Side-chain swaps in a minibinder against a MarR-family regulator

The starting design is a 92-residue minibinder that rests its second and third helices against a MarR-family DNA-binding transcriptional regulator from Actinomycetes.

Target sequence: MARESEAEGGDGRPEAEASPYPVEEIAAAWERERPGTPVSSIGIVTPIWQLAKLLGDDRRRVLARAGMDPATLDLLSVLRRSGEPYTLTTRELGRRSMVTAGAVSQRVARAEREGLVTRRPGEGRPRTVLVELTPAGHDLIEATVDQVLHREAELIDGLTPVQQEQLAGLLRILLQDTQRKLGDDRIGQVGEA

Starting design: SELQKILKKIQKELLKEFEKMMKDFKKEIEKFEKKGANPELIEDAKEVYEEIEELVDDFKKSATAESIEALIFMLKEYREIIKFTLKDIRNS

The two are predicted to dock like this:
Amino acid sequence: MARESEAEGGDGRPEAEASPYPVEEIAAAWERERPGTPVSSIGIVTPIWQLAKLLGDDRRRVLARAGMDPATLDLLSVLRRSGEPYTLTTRELGRRSMVTAGAVSQRVARAEREGLVTRRPGEGRPRTVLVELTPAGHDLIEATVDQVLHREAELIDGLTPVQQEQLAGLLRILLQDTQRKLGDDRIGQVGEA
Amino acid sequence: SELQKILKKIQKELLKEFEKMMKDFKKEIEKFEKKGANPELIEDAKEVYEEIEELVDDFKKSATAESIEALIFMLKEYREIIKFTLKDIRNS
């Protein structure tokens, strides 16, 4: 017995109606195997995990096509988010990126060779090395962010603007409440090593 | 590889220059501290010294062309940082 879609070579793709989305089947299977088990969370939590993977994979492909390596993206992003004059100490870069001082130095050396940042001795206390975006570095991170956001807009445009706003609101509520609940659980585990 | 051996040799020489710079810097900090220089500025200098220690430790872990390039730049920059750090103490 050949499967219908496989045997037909994928002729006639059902677009908006047919989804191979297994979430309802997952919930139904659990109800069958454990009658009375509440399964309403599966319709919410499982798609969140699935979307996180799909969106993350797509972003990695976008960055790979742009020739942007993750370390350079992180460096330029941290500097860009710091606001004008887009300047941070190497110590602060290490802290915000959670990498060692040597890793910061290597990232900065590469970016400086490419004309994306500059280094200079700082006048603050204690004295340290300051790293600043160049105009080329600023333009590159701006363009990269634009590419990422335009791609994300494409990925969610199956929802109407009203639906996008509704989803954003629901996700914000869920995120805030989950963070609160997990904070309460962490308080109860205060004695953990 | 033969390239790896050359890179390790270059790294070793650069780290020796770093360590000499650190030793000289530590002596200057101690000299100013004995003379009663501003203790906040002395603490600033000690923080710079610790930062350089972390860099040296990180760069000992591998010898690549990129890490050698980074080490060269940091040596130049920290010579200037040390110069101005000591100047701040002297002028306080």

Both binder helices meet the target's helical stretch from Ala101 to Arg113 and its loop from Arg125 to Thr128. The third also covers the target strands carrying Arg119, Pro121 and Val129. This surface is rich in arginines, several of which pair with acidic binder residues. All structures described here, and all gains, losses and neutral effects, are computed rather than measured.

Round 1 tries M74Y in the binder's third helix, where Met74 lies against target Ser105. With this swap, binding is expected to weaken. The variant cannot be placed reliably on the target, so it is only an inference that a rigid ring fits less well than flexible methionine.

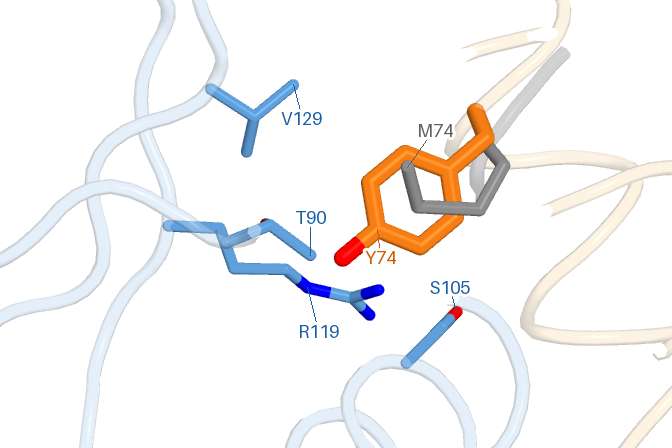
M74Y with target Thr90, Ser105, Arg119 and Val129, showing the old side chain in gray, the new one in orange and target residues in blue. Here and below, any dashes link polar atoms that lie close in one sampled model; the description keeps to bonds found in a majority of the models.

Round 2 makes Y78L in the same helix, replacing a tyrosine that touches target Val129. There is reason to expect much weaker binding. No dependable binding geometry emerges; leucine may lack the reach and broad face of the ring.

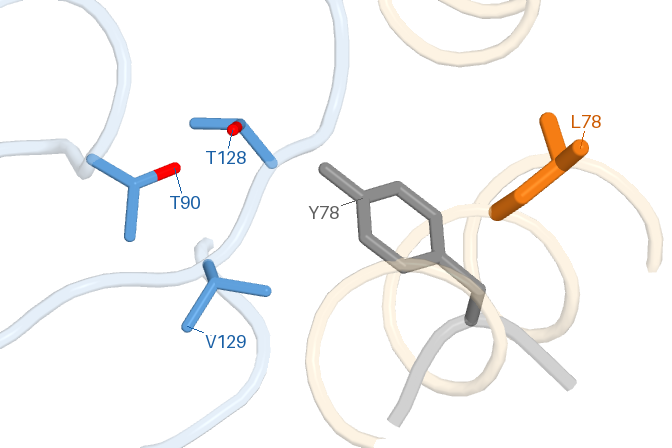
Y78L, overlaid on the earlier design's pose, with target Thr90, Thr128 and Val129.

Round 3 applies E47G to the second helix, where binder Glu47 leans on target Pro126. Modeling suggests that the binder loses affinity. Its new contacts are uncertain, but glycine removes the side chain and tends to loosen helices, and either could matter.

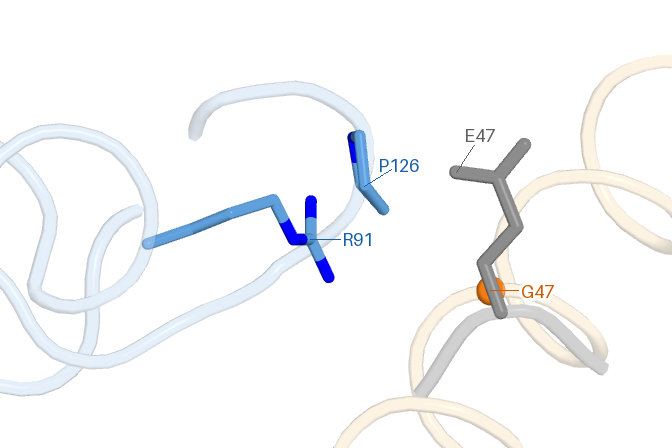
E47G with target Arg91 and Pro126.

Round 4 tests F84L late in the third helix, where binder Phe84 rests on target Arg127. Swapping in leucine yields a stronger predicted binder, which replaces the start as the best design so far. Leucine touches the same arginine, so the contacts alone do not explain the gain.

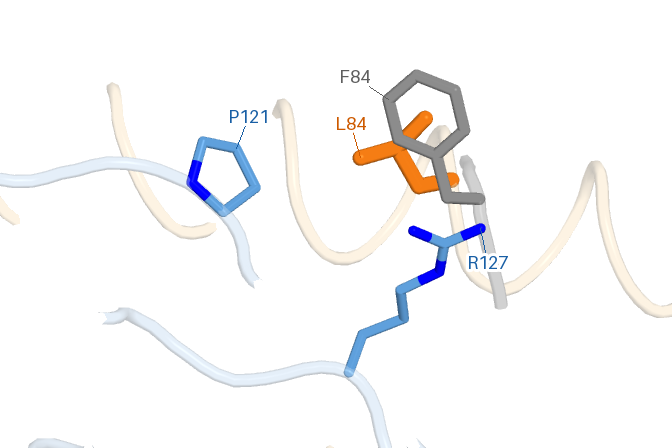
F84L with target Pro121 and Arg127.

Round 5 makes D88A one turn along, where binder Asp88 forms a salt bridge with target Arg127. As a result, predicted affinity falls sharply. The complex is not modeled with confidence, and loss of the charge pair is the likely cause.

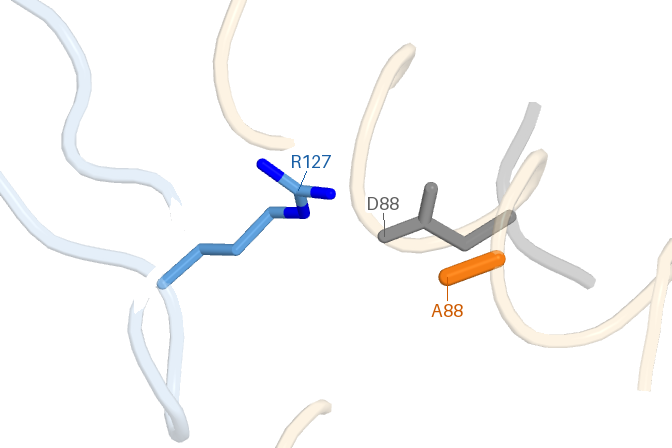
D88A with target Arg127.

Round 6 introduces I81E at a third-helix isoleucine nestled among target Pro121, Arg127 and Thr128. Once the swap is applied, the modeled hold on the target weakens greatly. No clear placement results, plausibly because burying a carboxylate is costly even near an arginine.

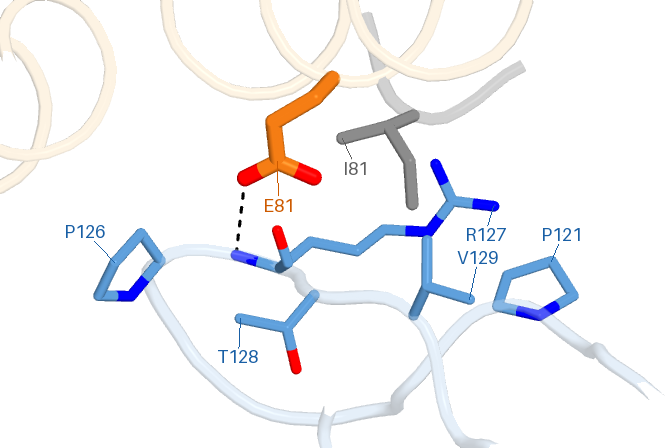
I81E with target Pro121, Pro126, Arg127, Thr128 and Val129.

Round 7 tries A70Q earlier in that helix, where binder Ala70 sits against target Gln106. The expectation is that this makes binding far weaker. The variant has no trustworthy pose; perhaps the longer, neutral side chain gains nothing to repay the cost of accommodating it.

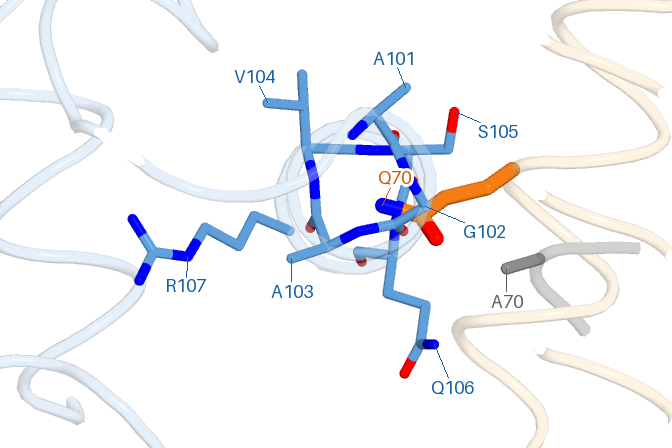
A70Q, overlaid on the earlier design's pose, with target residues Ala101 through Arg107.

Round 8 makes E77I in the third helix, where binder Glu77 touches target Val129 and forms a salt bridge with target Arg119. Modeling indicates a gain in affinity, and the swap is kept alongside F84L. Isoleucine lies across target Arg119, Arg120, Pro121 and Val129. Broader nonpolar packing on these strands apparently outweighs the lost charge pair.

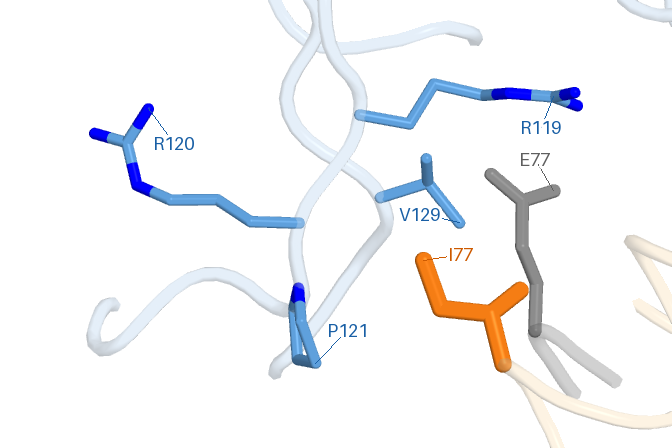
E77I with target Arg119, Arg120, Pro121 and Val129.

Round 9 tests E80S, shortening a third-helix glutamate that contacts target Pro121. With serine swapped in, the design ends up a weaker binder in the prediction. Serine only grazes the proline, which suggests that the glutamate's methylene groups supply useful packing.

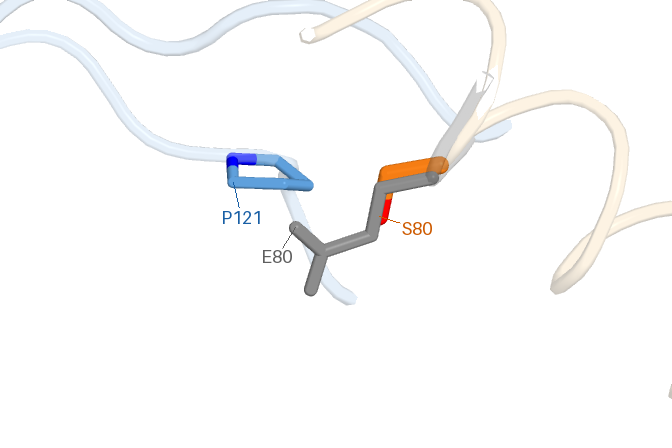
E80S with target Pro121.

Round 10 applies F73W to the third helix, where binder Phe73 lies on target Arg119. Computed affinity roughly holds, and the swap is not adopted. Tryptophan meets the same arginine, so its larger ring seems to add little.

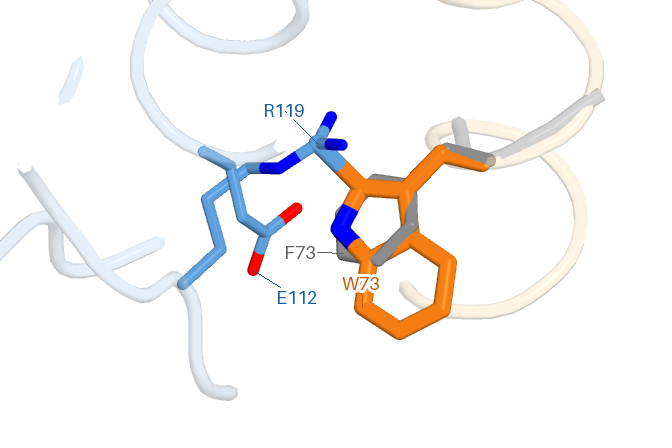
F73W with target Glu112 and Arg119.

Round 11 makes V48L at a second-helix valine that just brushes target Pro126 and Arg127. When leucine takes its place, binding is predicted to weaken. Leucine retains only a faint contact with that arginine, and binder Glu47 comes away from target Pro126. The larger side chain may disturb how the loop is seated.

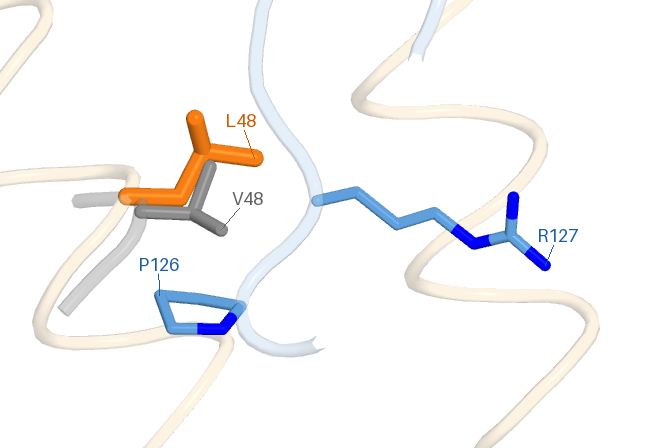
V48L with target Pro126 and Arg127.

Round 12 tries D58E in the second helix. Binder Asp58 hydrogen-bonds to target Thr100 and to the backbone of target Ala101 and Gly102, also resting against that glycine. There is reason to expect stronger binding, and the swap is carried forward. Glutamate keeps all but the Ala101 bond and adds packing against target Thr100. Elsewhere, binder Leu84 reaches target Pro121, while binder Glu51 loses its hydrogen bond to target Thr128 and binder Glu66 its salt bridge to target Arg113. The extra length may permit a better overall fit, though no single contact accounts for it.

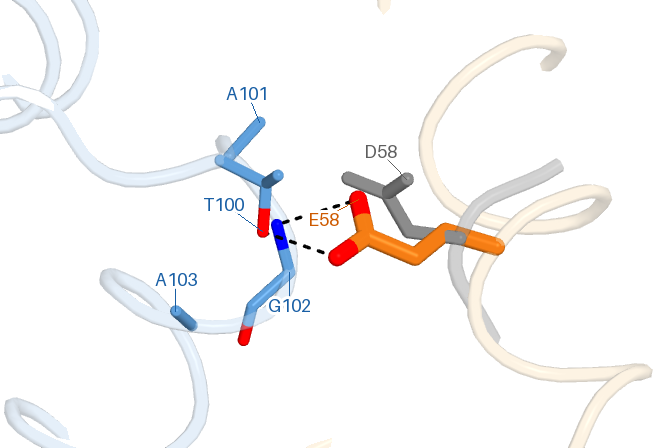
D58E with target Thr100, Ala101, Gly102 and Ala103.

Round 13 introduces L55F a turn earlier, where binder Leu55 touches target Ala101. Modeling suggests a large loss of affinity. The ring meets target Ser105 instead, and binder Glu58 loses its bond to the backbone of target Gly102. Binder Ala70 and Ile77 also part from target Gln106 and Arg120, respectively. The bulkier residue probably pushes the binder out of position.

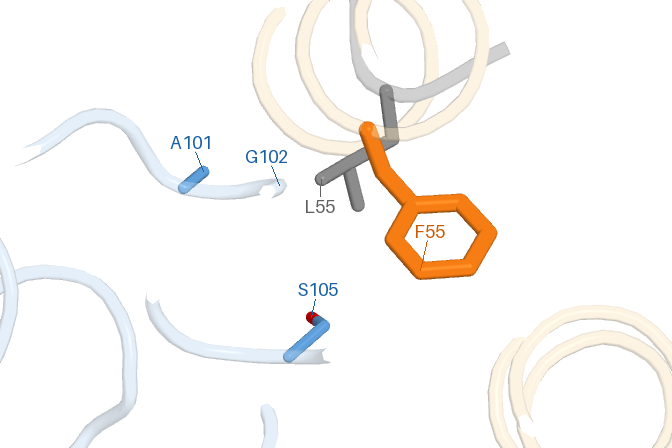
L55F with target Ala101, Gly102 and Ser105.

Round 14 tests A70E, again replacing the binder alanine beside target Gln106. With glutamate in place, the variant is predicted to bind about as well as the best design so far, and alanine stays. Binder Glu70 hydrogen-bonds to target Ser105 and pairs with target Arg119, while binder Glu51 regains target Thr128. Binder Glu58 trades its bonds to target Thr100 and Gly102 for one to Gln106, and binder Phe59 leaves target Gly102. Gains and losses seem to cancel, and the salt bridge may be why glutamate is tolerated where similarly sized glutamine is not.

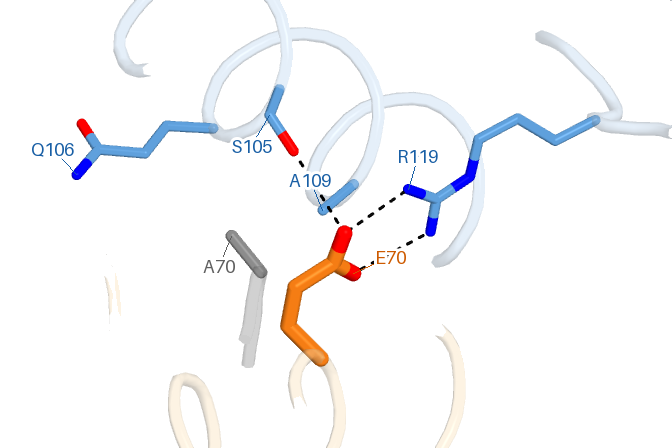
A70E with target Ser105, Gln106, Ala109 and Arg119.

Round 15 makes F73M, replacing the binder ring that rests on target Arg119. As a result, computed affinity increases, and this becomes the best design so far. Methionine keeps the arginine contact and also reaches target Ala109. A flexible chain may follow this surface better than either aromatic side chain.

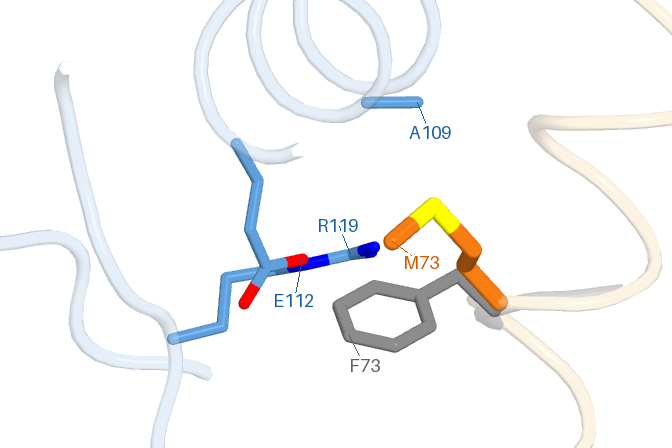
F73M with target Ala109, Glu112 and Arg119.

Round 16 repeats L55F with binder Met73 now present and Leu55 still against target Ala101. In this setting, binding is expected to weaken greatly. The ring again moves to target Ser105. Binder Glu58 loses its hydrogen bonds to target Thr100 and Gly102, and binder Glu51 its salt bridge to target Arg91. New contacts, from binder Glu66 to target Arg113 and from binder Met74 to target Arg119 and Val129, apparently cannot offset the disruption along the second helix.

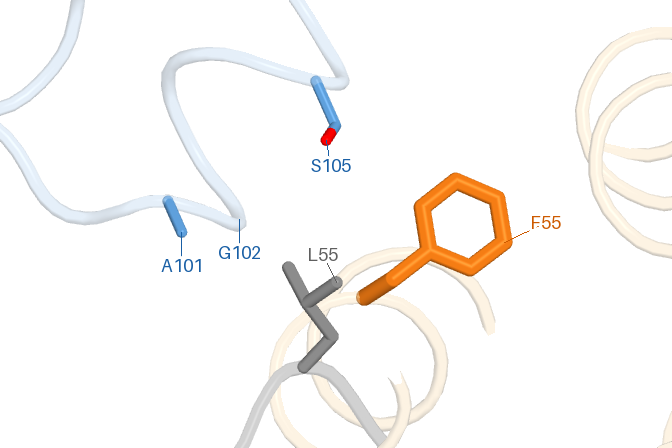
L55F with target Ala101, Gly102 and Ser105.

Round 17 applies A70R to the binder alanine that contacts target Gln106. There are grounds to expect far weaker binding. No reliable arrangement is found. Like glutamine, arginine adds bulk without glutamate's ability to form a salt bridge with target Arg119, and its positive charge may be repelled.

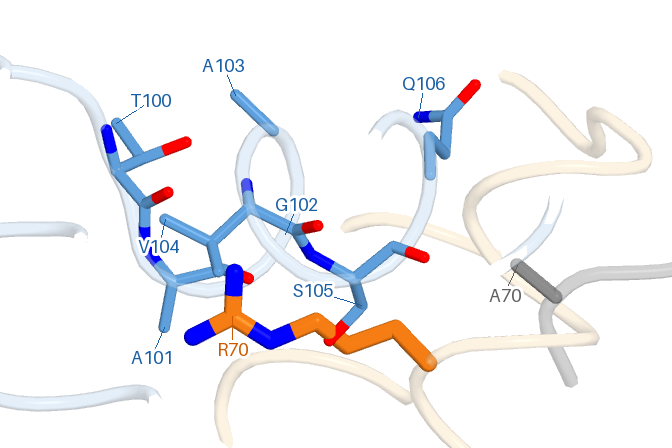
A70R, overlaid on the earlier design's pose, with target residues Thr100 through Gln106.

Round 18 tries I77Y, where binder Ile77 now covers target Arg120, Pro121 and Val129. Modeling points to a steep drop in affinity. Tyrosine instead touches target Arg119 and hydrogen-bonds to target Glu112. Binder Met73 loses target Ala109 and Arg119, and binder Glu58 its backbone bond to target Gly102, although binder Glu51 regains target Thr128. The ring likely gives up the close strand packing and displaces the neighboring methionine.

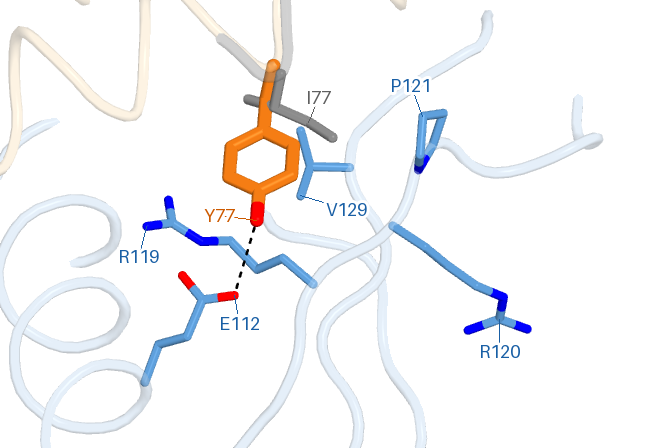
I77Y with target Glu112, Arg119, Arg120, Pro121 and Val129.

The best design overall carries F84L+E77I+D58E+F73M. Its interface is modeled with confidence, and it is predicted to bind far better than the start.

Final design: SELQKILKKIQKELLKEFEKMMKDFKKEIEKFEKKGANPELIEDAKEVYEEIEELVDEFKKSATAESIEALIMMLKIYREIIKLTLKDIRNS

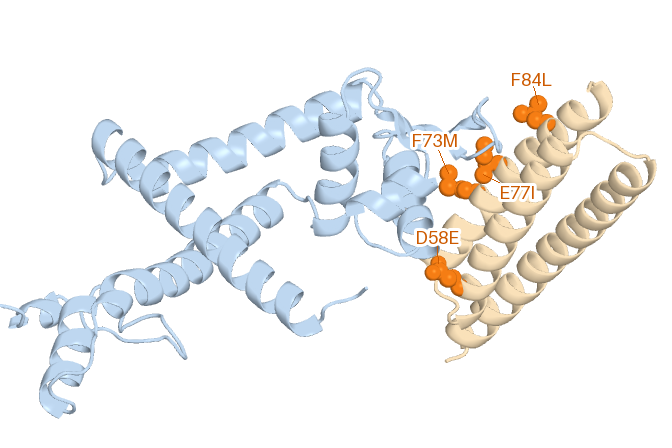
The whole final complex, with the target in pale blue, the binder in pale orange and side chains that differ from the start as orange spheres.

For this target, the predictions favor medium-sized nonpolar side chains along the binder's third helix: methionine at 73 against target Ala109 and Arg119, isoleucines at 77 and 81 over target Pro121 and Val129, and leucine at 84 beside target Arg127. They also favor keeping binder Val48, Leu55, Met74 and Tyr78. Around this core they favor acidic residues, with binder Asp88 paired to target Arg127, binder Glu58 hydrogen-bonded to target Thr100 and Gly102, and binder Glu47 and Glu80 long enough to lie against the target's prolines. Binder Glu40, Asp44, Glu51, Glu66 and Glu69 supply further modeled salt bridges, though no swap tests them.

Binder position 70 accepts alanine or glutamate, but the predictions disfavor glutamine or arginine there. They also argue against phenylalanine at binder position 55, tyrosine at 74 or 77, glutamate at 81, and trimming the acidic side chains at 47, 80 or 88.